Nanobody mutations against restriction endonuclease subunit S

The nanobody covered a surface made mostly of loops on restriction endonuclease subunit S from Mycoplasmoides pneumoniae, where hydrophobic side chains lay among polar and charged ones. All structures and binding outcomes here were computed predictions, plausible perhaps, but never measured.

Target sequence, possibly a single domain: MKDICEASHGREINTKYLRENQGIYPVYSSATSNEGEMGRIKTYDFDGEYVTWTTRWSYAGSIYYRNGKFSASSNCGILKVLNKEINPKFLAYALKKEAKKFVNTTSAIPILRTQKVVEIPIDFPP

Starting nanobody: QLQLVESGGGLVQAGGSLRLSCTASGFARYMGWFRQGPGKEREFVASIDMDEGSTYYADSVKGRFTISRDNAKNTLYLQMNSLKSEDTAVYYCATLVESDDDDDDGLVPGYWGKGTRVTVSS

This is the structural model for those sequences.
């Protein structure tokens, strides 16, 4: 995984900011509805094909394919597929099967850290 | 310094319900409930992101307890249903803060309340 993806996580975006900056571009976080979307704002930090994962809370390890303009909160991790031979939709599908197994539950909240998500073993078809 | 005041504890029959409250003197982004049973160590019960509303529960209370908040009142709640004798404990409200470990995104307790006693009778 480390050789095929660049991993990062989002920035602080809170509900006050959402109310004051309403727009059309989704913000993904740890929300349980709308596939993690917490609201929409006037700007975007990402544009293109990504795989996102919920980093914290009860839905930590949830995986989504994203294609478009969006932002992420600190509860949302972002994978950019660097190897053009790897299908981002397939990566999202394969990660959905495995990611929950790597969620750390020993603290006061569940966490799937960037360091762990990039180590998840994935078998890519030839 | 943030102050936390719990209330709502009491005596309740097994199978019953009780609602705990915790009022904070200011805003804290992450909060939780902990409990300490007789002769036991303090244990995690539930946590919440006071801003986004995301939650997490210990396995022993999933499906029976609900954590919630009211940000207009800086108040954290714990709705406890289907109570069991094993739920007998002093319940503590706490803030949760980011761990000092750079490689650990976990949350650890910060400020604590004084606790409220819950006794579940058979």
């Amino acid at each position: 995984m480390k050789d095929i993806c660049e991993a990062s996580h989002g920035r602080e975006i809170n509900t006050k900011y959402l109310r004051e900056n309403q727009g059309i571009y989704p913000v993904y976080s740890s929300a349980t509805s709308n596939e993690g979307e917490m609201g929409r704002i006037k700007t975007y930090d990402f544009d293109g094909e990504y795989v996102t994962w919920t980093t914290r809370w009860s839905y930590a390890g949830s995986i989504y394919y994203r294609n478009g303009k969006f932002s992420a909160s600190s509860n949302c991790g972002i994978l950019k597929v660097l190897n053009k031979e790897i299908n981002p939709k397939f990566l999202a599908y394969a990660l959905k099967k495995e990611a929950k197994k790597f969620v750390n539950t020993t603290s006061a909240i569940p966490i799937l850290r960037t360091q762990k998500v990039v180590e998840i073993p994935i078998d890519f078809p030839p | 310094q943030l102050q936390l005041v719990e209330s709502g504890g009491g005596l309740v029959q097994a199978g019953g319900s009780l609602r705990l409250s915790c009022t904070a003197s200011g805003f804290a982004r992450y909060m939780g409930w902990f409990r300490q049973g007789p002769g036991k160590e303090r244990e995690f019960v539930a946590s919440i992101d006071m801003d986004e509303g995301s939650t997490y529960y210990a396995d022993s209370v999933k499906g029976r307890f609900t954590i919630s908040r009211d940000n207009a009142k800086n108040t954290l709640y714990l709705q406890m249903n289907s109570l069991k004798s094993e739920d007998t404990a002093v319940y503590y409200c706490a803030t949760l803060v980011e761990s000092d470990d750079d490689d650990d995104d976990g949350l650890v307790p910060g400020y604590w309340g004084k606790g409220t006693r819950v006794t579940v009778s058979s």

Residues were numbered sequentially along each chain, without an antibody numbering scheme. At the start, binder Tyr30, Asp49, Ser54 and Leu107 surrounded target Trp57, while binder Phe44, Tyr56 and Leu96 met target Ala108. The binder's acidic Asp51, Glu52 and Glu98 faced polar or basic partners. Each mutant was made from the best design so far, called the parent.

1. L107V increased predicted affinity and was carried forward. In the binder's CDR3 loop, Leu107 had rested against target Trp57 and Ile109. Valine lay against Ile109 and Ile111, and its backbone hydrogen-bonded to target Ser107. Binder Tyr30 and Leu96 also reached Ile109, while binder Tyr56 traded that contact for Trp57. The shorter side chain may have let these hydrophobic surfaces settle together.

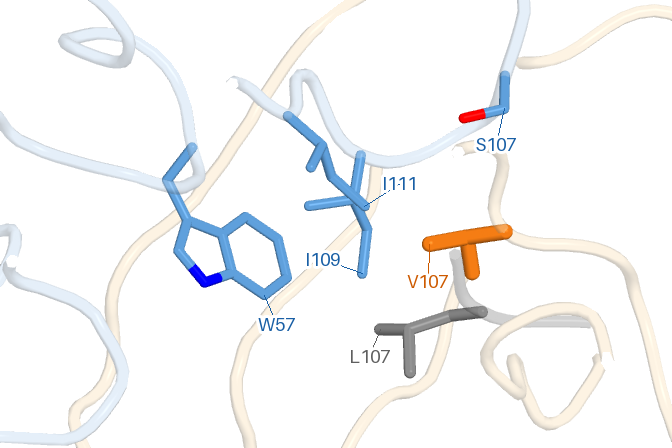
L107V beside target Trp57, Ser107, Ile109 and Ile111, with the old side chain gray, the new one orange and target residues blue. Only one of the repeated predictions is pictured each time, with dashes for its possible hydrogen bonds; a bond that most other predictions lack is treated as absent in the text.

2. D49M+D51L+E98D underperformed the parent by a wide margin in silico and was dropped. Binder Asp49 had touched target Trp57, Asp51 had hydrogen-bonded to target Thr15, and Glu98 had formed salt bridges with target Arg56 and Arg113. The mutant could not be placed reliably, so its contacts were unknown, and no single mutation could be blamed.

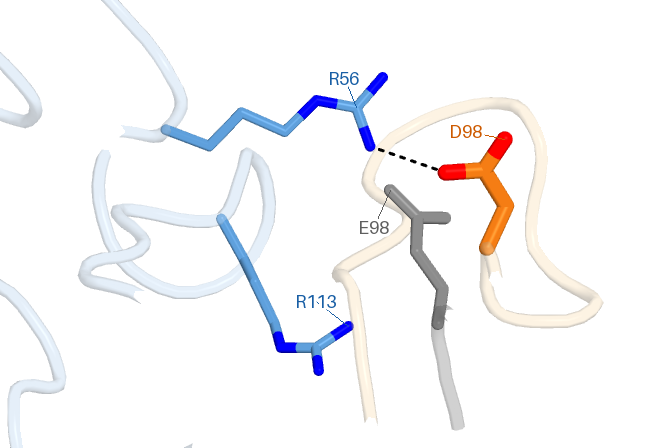
E98D with target Arg56 and Arg113.

3. D51M+E52H+V107N was expected to be a much weaker binder, and the parent stayed. Besides replacing Asp51 and the hydrophobic Val107, it removed binder Glu52, which had hydrogen-bonded to target Ser29, Ser30 and Asn75. No trustworthy arrangement of the complex emerged. Disturbing polar and hydrophobic contacts together was a possible cause.

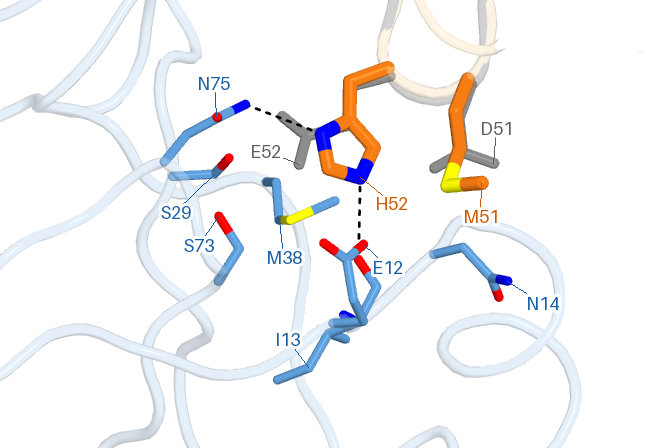
E52H and D51M near target Glu12, Asn14, Ser29, Met38 and Asn75.

4. With S54G, the modelled interaction got weaker, and the mutation was discarded. Ser54, in the binder's CDR2 loop, had hydrogen-bonded to target Ser30 and leaned on Trp57. Glycine has no side chain to do either and could have loosened the loop, although the mutant's placement was too uncertain to show this.

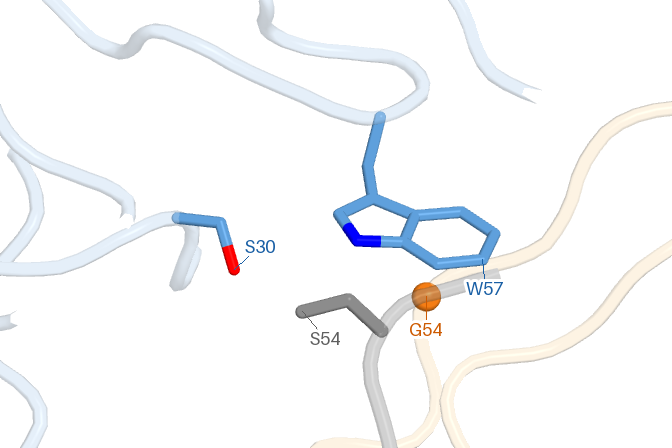
S54G with target Ser30 and Trp57.

5. R29L+S54H+G106Q outperformed the parent in silico and replaced it. Binder His54 lay against target Ser30 and Trp57 and hydrogen-bonded to the Ser30 backbone. Leu29 gave up the arginine's salt bridge to target Glu12, and Gln106, like the glycine before it, only grazed the target. Binder Tyr30 gained contact with target Arg56 and a hydrogen bond to Asn75, while binder Glu52 and Thr55 lost bonds to target Ser30 and Ser58, respectively. Histidine's polar ring plausibly suited the site, but its contribution was not isolated.

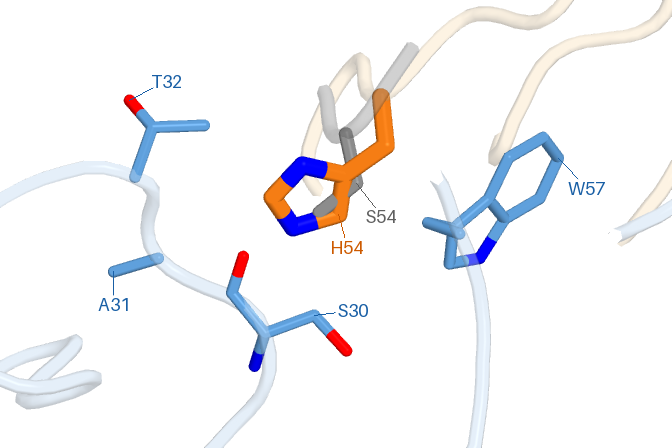
S54H among target Ser30, Ala31, Thr32 and Trp57.

6. D51L decreased predicted affinity and was not kept. In CDR2, binder Asp51 had hydrogen-bonded to the side chain and backbone of target Thr15, whereas leucine retained only contact with neighboring Asn14. The bonds from binder Tyr30 to target Asn75 and from binder Glu52 to target Ser29 also disappeared. This suggested that the aspartate anchored a wider polar network, which a hydrocarbon side chain could not support.

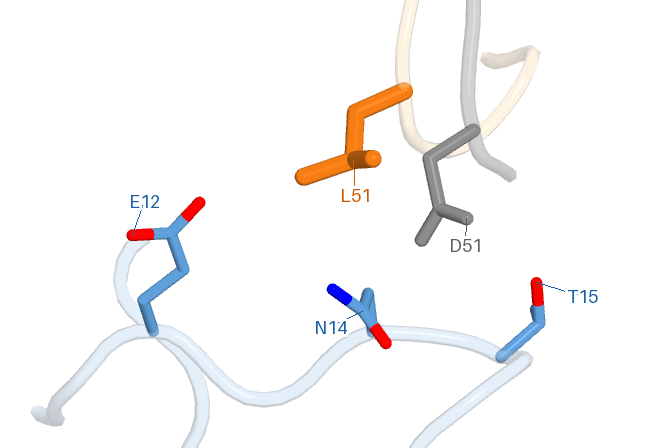
D51L beside target Glu12, Asn14 and Thr15.

7. E98D, this time alone, strengthened the modelled interaction and joined the parent. In CDR3, binder Asp98 preserved the salt bridges to target Arg56 and Arg113 but no longer touched Ile111. The contacts did not explain the gain, though a shorter acid may have had less flexibility to lose on binding. The result pointed toward the other mutations as the trouble in mutant 2, albeit on a different parent.

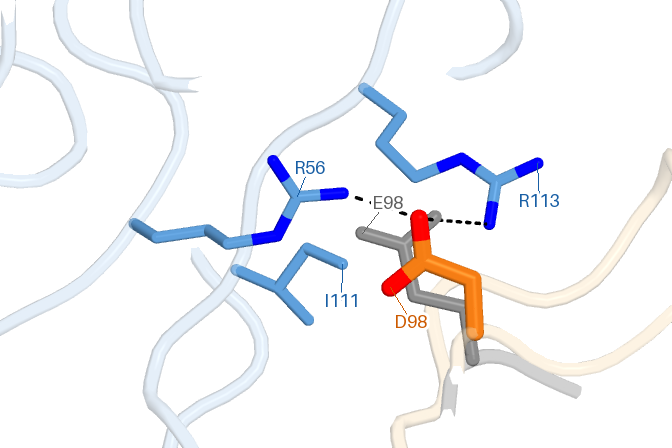
E98D with target Arg56, Ile111 and Arg113.

8. After E52G, predicted affinity fell sharply, so the glutamate stayed. Binder Glu52 had hydrogen-bonded to target Ser29 and Asn75 and lain against Met38, while glycine made no lasting contact. Adjacent Asp51 also lost its bonds to target Thr15 and its contact with Asn14. A new hydrogen bond from binder His54 to target Ser30 apparently could not offset the loosening of this part of CDR2.

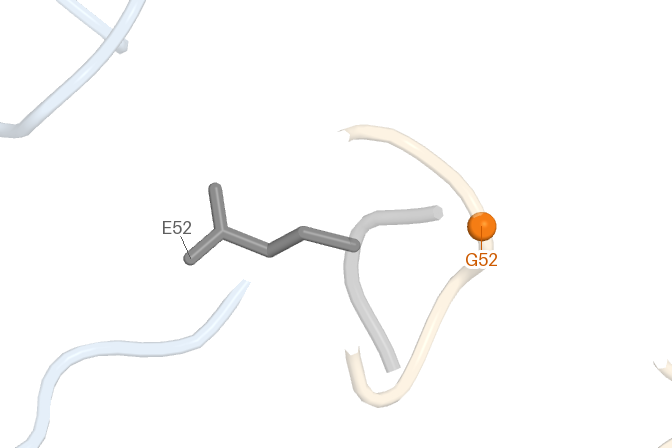
E52G, with the old binder laid onto the new pose and no target residue near enough to draw.

9. Y30M underperformed in silico and was set aside. In CDR1, binder Tyr30 had contacted target Arg56, Trp57 and Ile109 and hydrogen-bonded to Asn75. Methionine kept only Trp57. Binder Leu96 also lost target Ile109, although binder Tyr56 picked it up. A flexible, nonpolar chain seemed a poor substitute for a broad ring tipped with a hydroxyl.

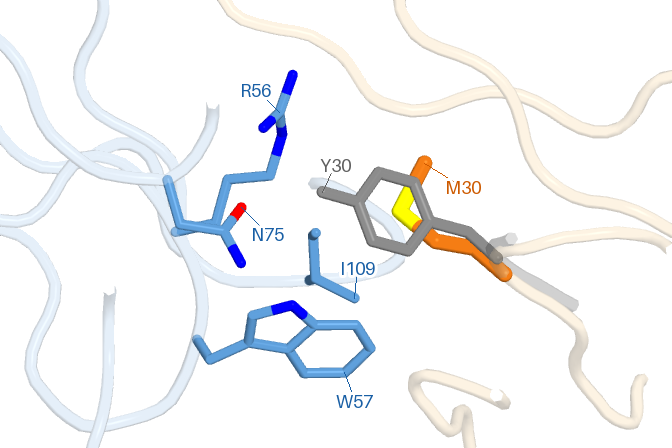
Y30M among target Arg56, Trp57, Asn75 and Ile109.

10. D51Q+D102G+V107I made the modelled interaction far weaker and was rejected. Binder Gln51 merely brushed target Glu12 and Asn14, without the aspartate's bonds to Thr15. Gly102 lost the contact with target Gln115, and Ile107 kept target Ile109 but lost Ile111 and the backbone bond to Ser107. Since every mutated site gave something up, the cost could not be assigned to one.

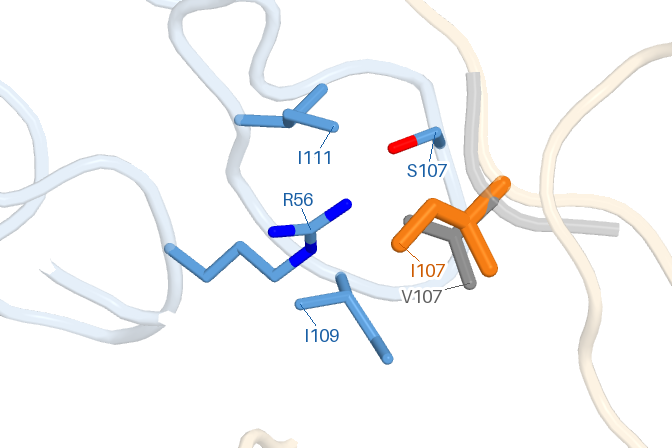
V107I with target Arg56, Ser107, Ile109 and Ile111.

11. H54I+D105W+Q106Y was expected to bind much more weakly, leaving the parent in place. There, binder Asp105 had touched target Leu112 and Arg113, bonded to the Arg113 backbone, and used its own backbone to bond to target Asn104. Tryptophan kept only packing against Arg113. Binder Ile54 held target Trp57 but lost Ser30, while Tyr106 settled against Asn104. Binder Asp98 also lost its salt bridge to Arg113. The bulky rings may have displaced CDR3, though the loss of His54 could also have mattered.

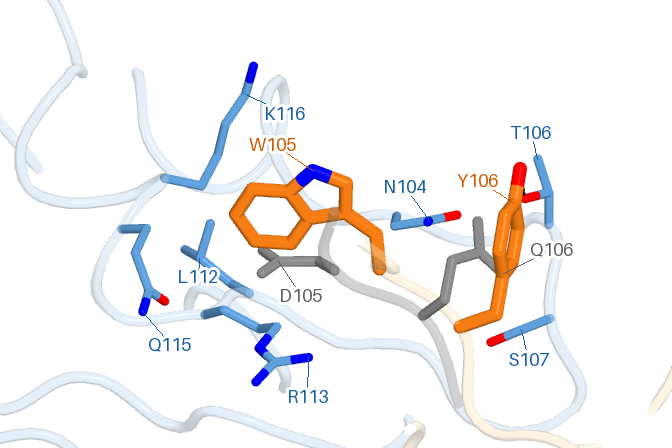
D105W and Q106Y near target Asn104, Thr106, Ser107, Leu112 and Arg113.

12. S99T lowered predicted affinity and was not carried forward. Serine and threonine alike made only glancing contact with target Arg113, so the site itself offered little explanation. Nearby, binder Asp98, Asp105 and Val107 lost packing against target Arg113, Leu112 and Ile111, respectively. The branched side chain may have altered the shape of CDR3.

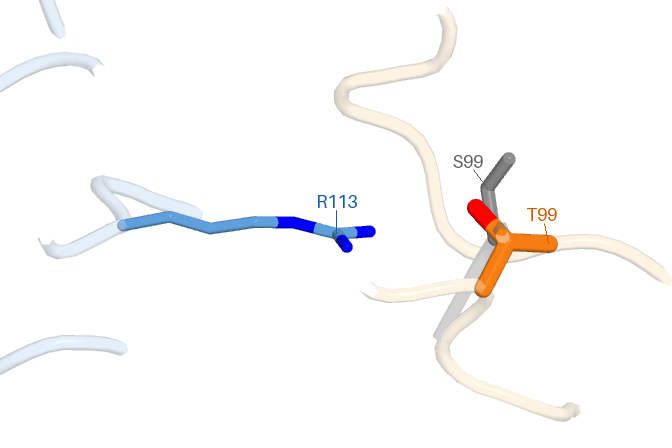
S99T beside target Arg113.

13. D105N left predicted affinity about the same, and the parent was retained. Binder Asn105 kept the hydrogen bonds to target Asn104 and Arg113 and added others to the backbones of Phe102 and Ile111. Its packing moved from target Leu112 and Arg113 to Ile111 and Lys116, and binder Asp102 gained a salt bridge to Arg113. The added contacts brought no clear benefit, but a negative charge at position 105 appeared dispensable.

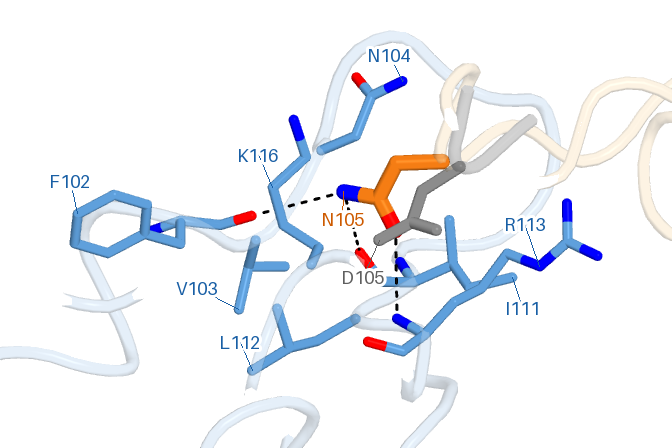
D105N among target Phe102, Asn104, Ile111, Leu112, Arg113 and Lys116.

14. Y30G+D51R+D103I greatly underperformed in silico and was dropped. It removed the binder's Tyr30 ring from beside target Trp57 and put a long, positive side chain where Asp51 had bonded to target Thr15. Binder Asp103 had only skimmed target Gln115 and Lys116. No dependable pose was found, but the earlier single mutants made positions 30 and 51 the likelier causes.

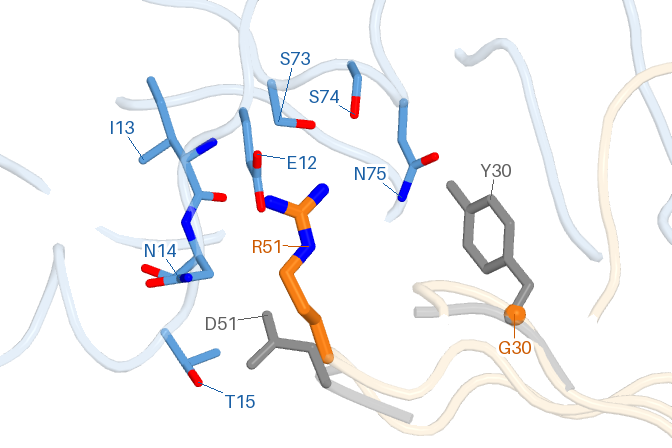
D51R and Y30G, with the mutant laid onto the parent's pose, near target Glu12, Asn14, Thr15 and Asn75.

15. With Y30H+D51T+T55L, the modelled interaction became much weaker, and the parent stood. Binder Thr55 had scarcely met target Trp57, whereas Tyr30 and Asp51 had been closely engaged. The new contacts could not be read from so uncertain a complex. Histidine and threonine can both form hydrogen bonds, but perhaps lacked the reach or geometry for target Asn75 and Thr15. A cost from Leu55 could not be excluded.

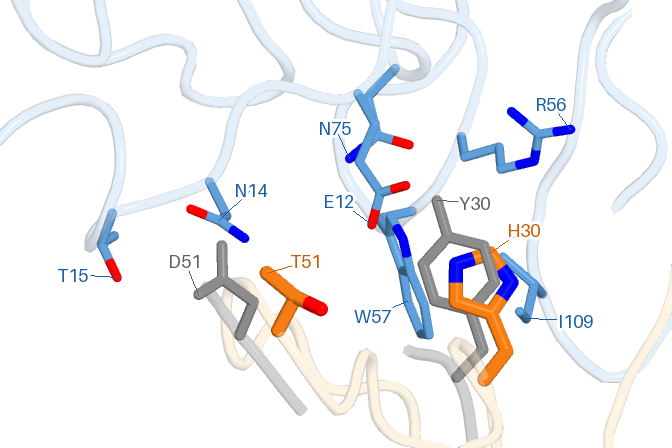
Y30H and D51T with target Asn14, Thr15, Arg56, Trp57, Asn75 and Ile109.

The best design overall was mutant 7, which carried R29L+S54H+E98D+G106Q+L107V. It was expected to be a much stronger binder than the starting nanobody, and its interface was predicted with moderate confidence.

Final nanobody: QLQLVESGGGLVQAGGSLRLSCTASGFALYMGWFRQGPGKEREFVASIDMDEGHTYYADSVKGRFTISRDNAKNTLYLQMNSLKSEDTAVYYCATLVDSDDDDDDQVVPGYWGKGTRVTVSS

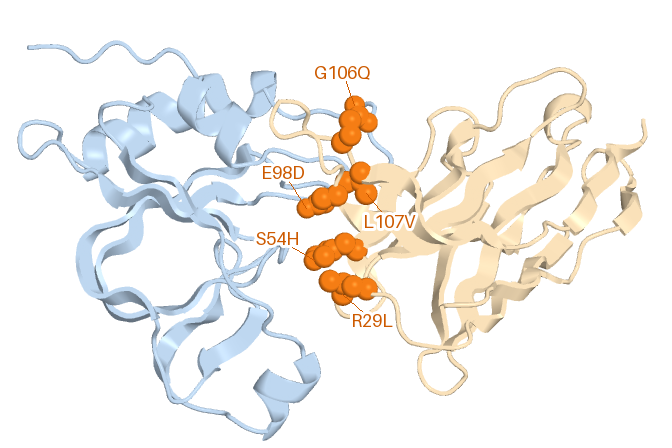
The whole final complex, with the target pale blue, the binder pale orange and the side chains that differ from the start as orange spheres.

Against this target, the predictions favored aromatic and hydrophobic packing around target Trp57 and the stretch from Ala108 to Ile111. Binder Tyr30 supplied a ring and a hydrogen bond there, supported by Phe44, Tyr56 and Leu96, which were never varied. At binder position 107, compact valine was preferred to leucine. Position 54 appeared to suit a polar side chain able to meet both target Ser30 and Trp57, although histidine was introduced only alongside other mutations.

Around that core, the predictions favored well-placed binder acids: Asp51 against target Thr15, Glu52 against target Ser29 and Asn75, and the short Asp98 against target Arg56 and Arg113. Binder position 105 accepted either aspartate or asparagine for bonding to the target backbone. The changes to avoid, by these predictions, were glycine at 52 or 54, threonine at 99, the tested replacements of Tyr30 and Asp51 and, less certainly, bulky rings at 105 and 106.